User: The target is an anti-sigma factor antagonist from Chloroflexota.

Target sequence: MKLISERKGAVLVISFAEEGGLEASNVMDFRESVMELLKEGDKVVLDLGRVNFVDSSGLGAIVALGRSLSRGGGELRLASVTPHVRTVFELTRLHRAFEIYDTVEEAVASFGTD

Starting minibinder: SESLSERLEDIQENADFDDDVDDLLDEIKDIVEDAEESESDEEEIEELEEALDEFQEIMDENPDSPDAEIFERFMDLVFVELQEVRRAAN

Backbone model:
């Protein structure tokens, strides 16, 4: 899976190069690709703006990323969640577990106001 | 039904774990039940953090376990609850 990464100060922003889903057929590639980008203690914004579909495996991959970052002393925040994916987050109550921002810029700025 | 400990029990009952693994999961489930009965968000957070630490110790001691995916599922469920309590406490 092709991911785009950019460091904005102390924050690592990860986004998707192409529009598509995060689901059972590609979650292993997603996990491997993300792990190659991370450093211990990273604060990460996952830009979901190009993710228009997610299944239970995709949700699990997002949760596992958040857990891995938290264990390392970092944190995961989400940005640009699309309408369908937002609905899935609300049905599964994941919107209660993660900070979700309308834009990447807001999510990055949020780490400065902890 | 809907509590974290009941969800963990359902997963445990549908899996075919060895007795030793079941005993370890029972211990962690007891910690989760204590978190559900806690009188404050701070106590609940501490108990859920302890449960995650116990899961992690099991995974570290058993890195090639055939049950690794199920353990990760348990850890993810506990983590989501922990994050929910942390955000509600603030």
């Amino acid at each position: 899976m092709k991911l785009i990464s950019e460091r904005k100060g102390a924050v690592l922003v990860i986004s998707f190069a192409e529009e598509g889903g995060l689901e059972a057929s590609n979650v292993m590639d997603f996990r491997e690709s993300v792990m190659e980008l991370l450093k211990e203690g990273d604060k990460v914004v996952l830009d979901l703006g190009r993710v228009n579909f997610v299944d239970s495996s995709g949700l699990g991959a997002i949760v596992a990323l958040g857990r891995s970052l938290s264990r390392g002393g970092g944190e995961l925040r989400l940005a640009s969640v699309t309408p369908h994916v937002r609905t899935v987050f609300e049905l599964t109550r994941l919107h209660r577990a993660f900070e979700i921002y309308d834009t990447v810029e807001e999510a990055v700025a949020s780490f400065g106001t902890d | 039904s809907e509590s974290l400990s009941e969800r963990l029990e359902d997963i445990q009952e549908n899996a075919d774990f060895d007795d030793d693994v079941d005993d370890l999961l029972d211990e962690i489930k007891d910690i989760v039940e204590d978190a559900e009965e806690s009188e404050s968000d701070e106590e609940e957070i501490e108990e859920l953090e302890e449960a995650l630490d116990e899961f992690q110790e099991i995974m570290d001691e058993n890195p090639d376990s055939p049950d690794a995916e199920i353990f990760e599922r348990f850890m993810d469920l506990v983590f989501v609850e922990l994050q929910e309590v942390r955000r509600a406490a603030n």

Reply: Every structure and outcome here is a computed prediction, with no binding measurements behind it.

User: The first candidate is Q56E. Gln56, in the binder's third helix, hydrogen-bonds to target Arg71 and rests against it. Is predicted binding up, down or flat?

Reply: Flat. Glu56 still lies against Arg71, now with a salt bridge. One polar contact replaces another, probably an even trade.

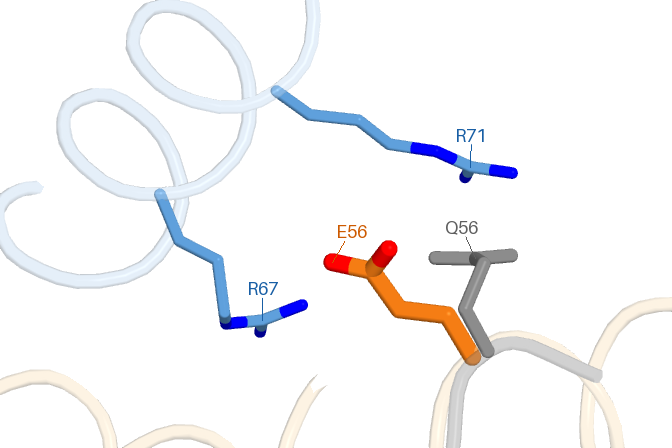
Q56E near target Arg67 and Arg71, with the old side chain gray, the new one orange and target residues blue. These views use one predicted model apiece and draw its polar contacts as dashes; the text goes by what most predictions agree on, which may be fewer bonds.

User: Binder Glu72, in the fourth helix, forms a salt bridge with target Arg31. Is E72A an upgrade?

Reply: No, a predicted downgrade. Ala72 has no stable contact, and the binder shifts. Its Glu49 picks up target Arg67 and Arg71, but contacts made by its Gln56, Asp60 and Met75 are lost. The Arg31 bridge may help hold the binder in position.

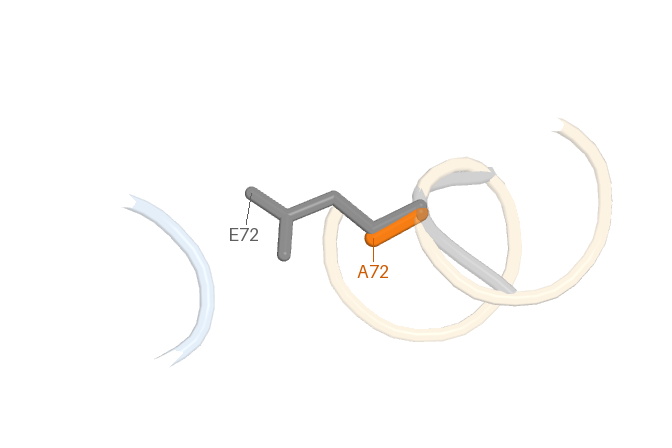
E72A, with the old binder overlaid on the new pose and no target residue near enough to draw.

User: Binder Glu84, in the fourth helix, leans on target Arg96. How would binding shift with E84I?

Reply: It is predicted to strengthen. Ile84 packs against target Arg93, Arg96 and Ala97, and binder Glu81 gains a salt bridge to Arg93. A branched hydrophobic side chain likely suits the alanine and the arginines' hydrocarbon stems. E84I enters the working design.

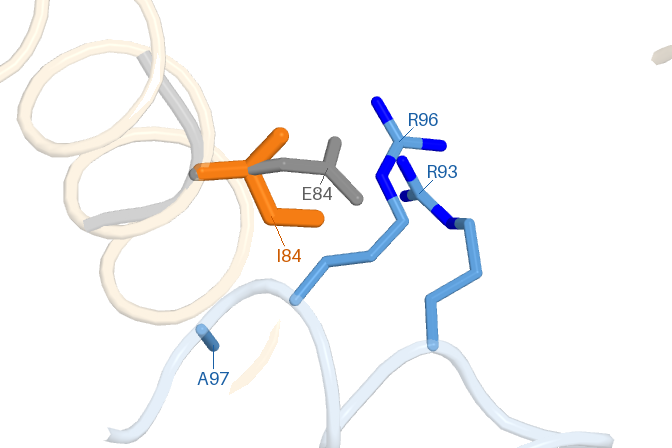
E84I with target Arg93, Arg96 and Ala97.

User: Binder Asp76, in the same helix, touches target Val63 and forms a salt bridge with Arg67. Should D76N be avoided?

Reply: No, it boosts predicted binding and is carried forward. Asn76 keeps Val63 and hydrogen-bonds to both Arg67 and the backbone of target Gly60, though binder Arg87 loses its packing against target Phe98. An amide can donate hydrogen bonds as well as accept them, which may outweigh the lost charge.

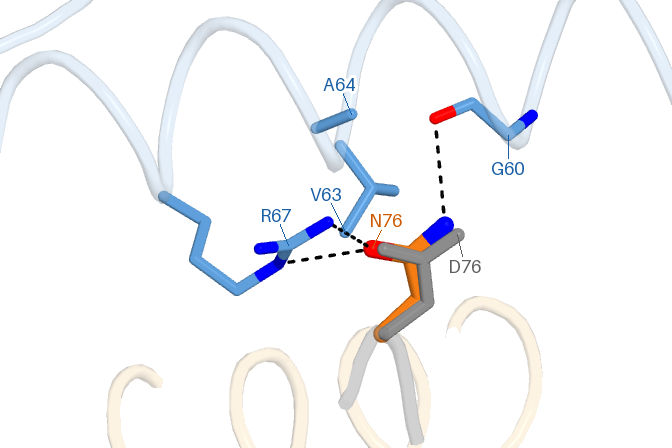
D76N with target Gly60, Val63, Ala64 and Arg67.

User: Binder Met59, in the third helix, has no lasting contact with the target. Would M59E be worth keeping?

Reply: Not especially; predicted binding barely changes. Binder Gln56 gains a hydrogen bond to target Arg71, but Glu59 finds no steady partner, which probably explains the lack of effect. Met59 stays.

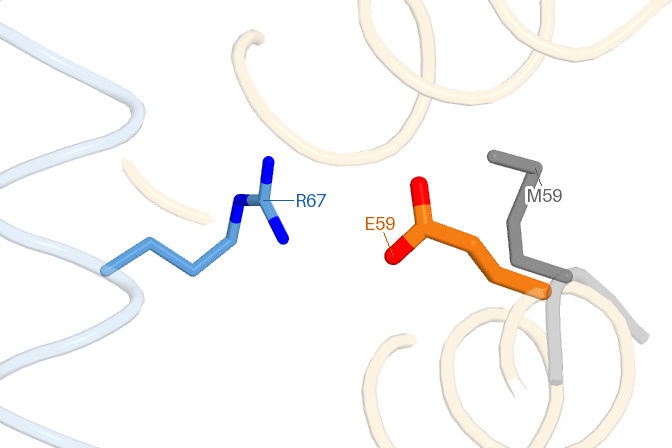
M59E with target Arg67.

User: This candidate combines Q56E and M75A. Binder Gln56 lies against target Arg71, and Met75, in the fourth helix, against Arg67. Up, down or flat?

Reply: Up, by prediction, and both edits join the working design. Glu56 keeps its packing and forms salt bridges with Arg67 and Arg71, while Ala75 still touches Arg67. The smaller side chain may give Arg67 room to meet the glutamate. Q56E alone was neutral in an earlier design and M75A is untested alone, so the credit goes to the pair.

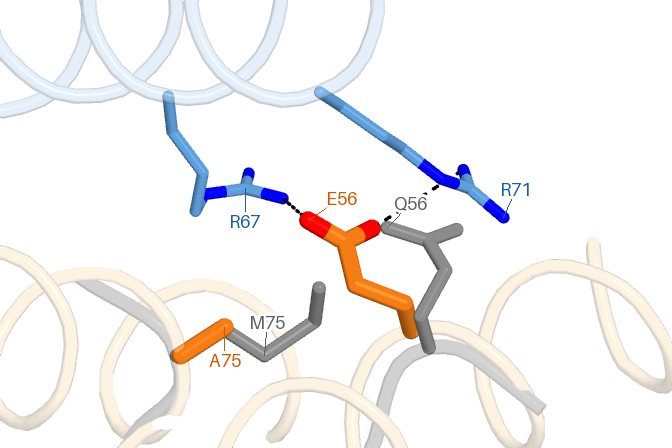
Q56E and M75A with target Arg67 and Arg71.

User: Binder Gln83, in the fourth helix, rests on target Ala97. Is Q83L an upgrade?

Reply: No, more of a sidegrade in the prediction. Leu83 touches Ala97 and Phe98, and binder Glu56 settles against target Arg67. However, binder Arg87 stops packing on Arg96 and Ala97, so gains and losses may cancel.

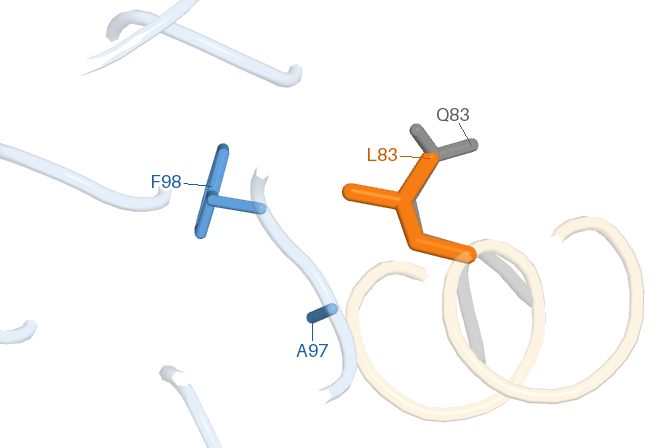
Q83L with target Ala97 and Phe98.

User: Binder Asp22, in the second helix, makes no steady target contact. How would binding shift with D22N?

Reply: It is not expected to shift. Asn22 does not engage the target either, so this charge probably matters little to the interface.

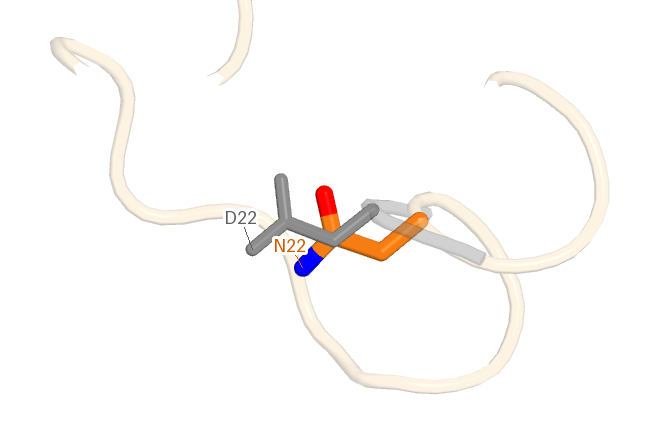
D22N, with no target residue near enough to draw.

User: Binder Phe79, in the fourth helix, lies across target Gly66, Arg67, Ser70 and Phe98. Should F79D be avoided?

Reply: Yes, predicted binding drops sharply. The complex cannot be placed with confidence, so no new contacts can be described. Glycine leaves a shallow hollow that a flat ring can cover; a short, charged aspartate likely leaves it unfilled and is costly to bury.

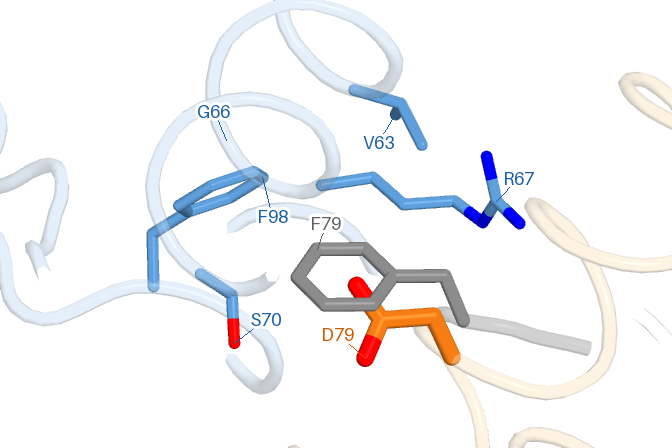
F79D with target Val63, Gly66, Arg67, Ser70 and Phe98.

User: Binder Met59 now just grazes target Arg67. Would M59L be worth keeping?

Reply: Not especially; computed binding is about the same. Leu59 also only brushes Arg67, and neither hydrophobic side chain can pair with its charge.

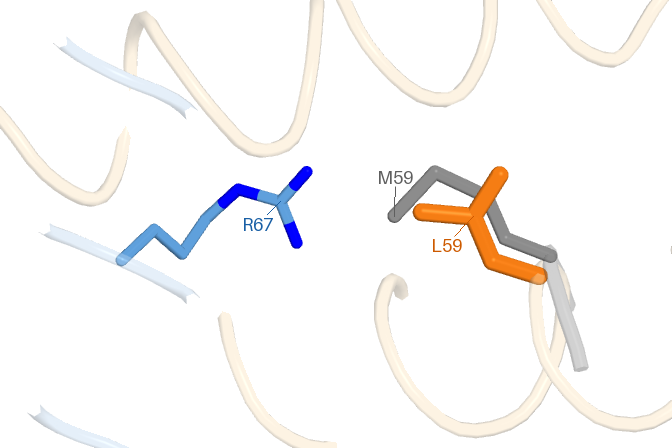
M59L with target Arg67.

User: With binder Met59 still grazing target Arg67, how does M59E fare in the current working design: up, down or flat?

Reply: Up, in the prediction, so it is adopted. Glu59 forms a salt bridge with Arg67, while binder Glu72 gives up its own bridge to that residue. The same edit was neutral before Q56E and M75A, which may have brought Arg67 within reach. An edit's value can depend on its neighbors.

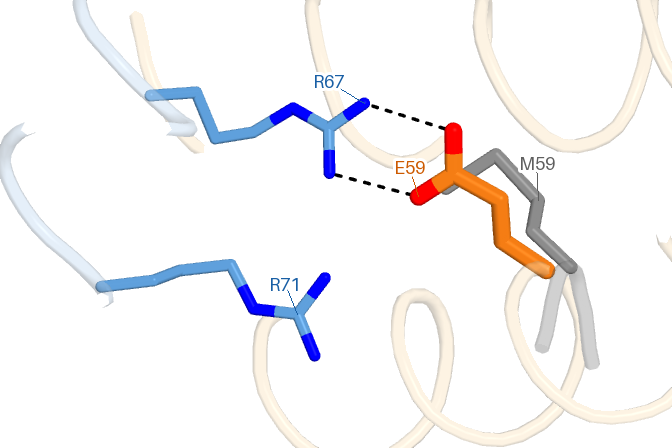
M59E with target Arg67 and Arg71.

User: Binder Glu56 packs against target Arg67 and Arg71 and forms salt bridges with both, while Glu72 pairs with Arg31. Is E56P together with E72I an upgrade?

Reply: No, a large predicted downgrade. Pro56 has no stable contact and Ile72 only skims Arg67, although binder Glu59 gains a backbone hydrogen bond with Arg31. The lost salt bridges and proline's tendency to distort a helix are both plausible causes, and the edits' shares cannot be separated.

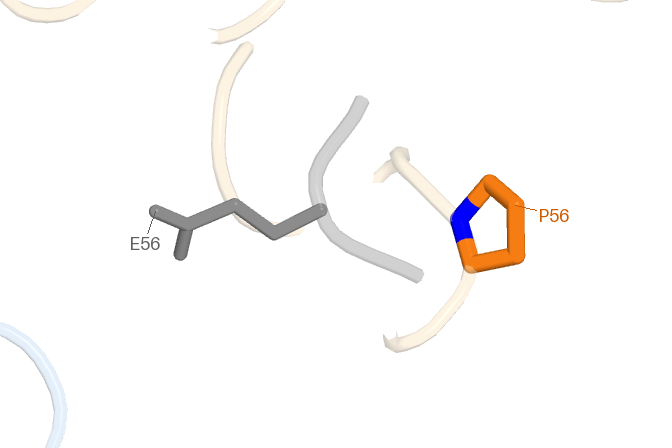
E56P, with the old binder overlaid on the new pose and no target residue near enough to draw.

User: Binder Phe79 covers target Gly66, Arg67 and Ser70. How would binding shift with F79W?

Reply: It is predicted to weaken. Trp79 keeps those contacts and adds Val63 and Phe98. Yet binder Asn76 loses its hydrogen bond to the Gly60 backbone, and Arg87 loses both its bond to the His95 backbone and its packing on Glu99. The larger ring probably nudges the helix away from these target partners.

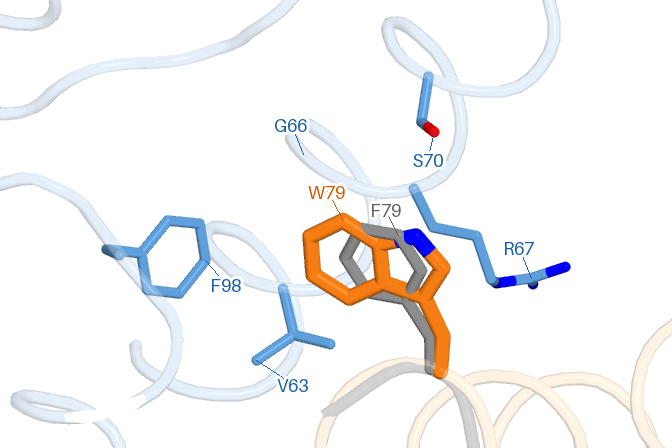
F79W with target Val63, Gly66, Arg67, Ser70 and Phe98.

User: Binder Arg87, late in the fourth helix, hydrogen-bonds to the backbone of target His95, Arg96 and Phe98, and packs along Arg96 through Glu99. Should R87Y be avoided?

Reply: Not necessarily; it is predicted to be neutral. Tyr87 gives up the backbone bonds but hydrogen-bonds to target Glu75 and rests on Ala97, Phe98 and Glu99, which apparently compensates. The working design keeps Arg87.

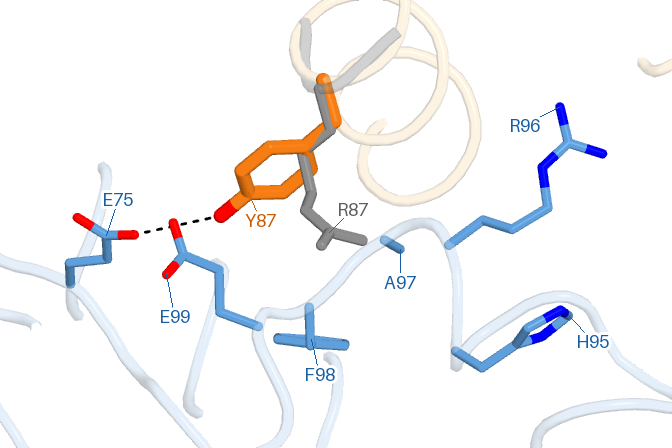
R87Y with target Glu75, His95, Arg96, Ala97, Phe98 and Glu99.

User: Binder Asn76 touches target Val63 and hydrogen-bonds to Arg67 and the Gly60 backbone. Would N76P be worth keeping?

Reply: No, predicted binding declines steeply, and no reliable binding arrangement emerges. Proline cannot make those side-chain hydrogen bonds and may kink the helix that carries most of the interface.

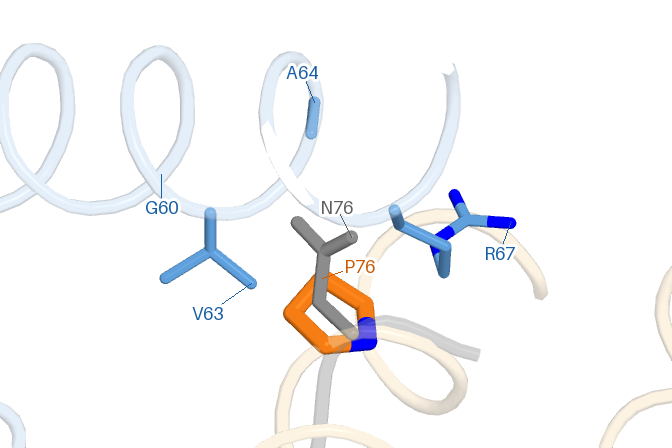
N76P, overlaid on the earlier design's pose, with target Gly60, Val63, Ala64 and Arg67.

User: Binder Ala75 sits against target Arg67. With A75S, is predicted binding up, down or flat?

Reply: Flat. Ser75 touches Arg67 in the same way, and its hydroxyl seems to add nothing useful. Ala75 stays.

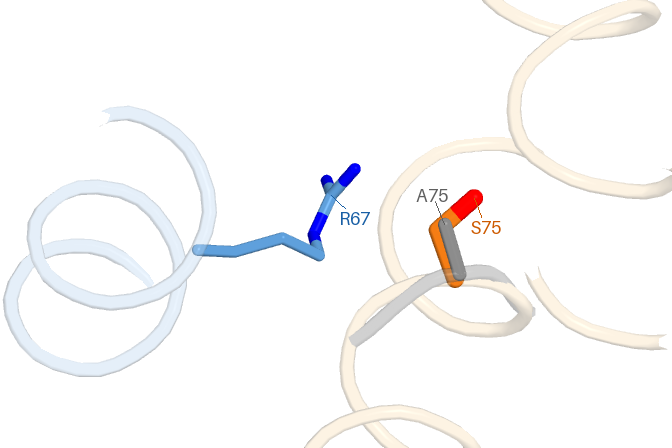
A75S with target Arg67.

User: Which design is best overall?

Reply: The one carrying Q56E, M59E, M75A, D76N and E84I. It is predicted to bind far better than the start, with a confidently modelled interface.

Final sequence: SESLSERLEDIQENADFDDDVDDLLDEIKDIVEDAEESESDEEEIEELEEALDEFEEIEDENPDSPDAEIFERFANLVFVELQIVRRAAN

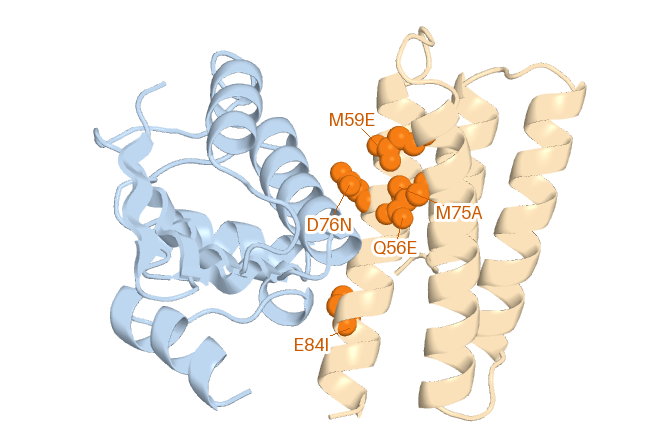
The whole final complex, with the target pale blue, the binder pale orange and side chains that differ from the start as orange spheres.

User: What does this target want from a binder?

Reply: The predictions favor acidic side chains placed to reach its arginines: binder Glu56, Glu59 and Asp60 around target Arg67 and Arg71, Glu72 at Arg31, and Glu81 at Arg93. Acid is not always preferred, though. Binder position 76 does better with asparagine, which bonds to the target backbone at Gly60, and position 84 with isoleucine against target Arg93, Arg96 and Ala97.

In the middle of the interface, they favor binder Phe79 over target Gly66, Arg67 and Ser70, with the untested Val80 beside it on target Val63 and Leu94. Small alanine or serine suits binder position 75 alongside Glu56. Position 83 accepts glutamine or leucine, and 87 arginine or tyrosine, against the target stretch around Ala97 and Phe98.

They disfavor losing the Arg31 salt bridge, replacing Phe79 with aspartate or the bulkier tryptophan, and putting proline in the contact helices, most clearly at binder position 76.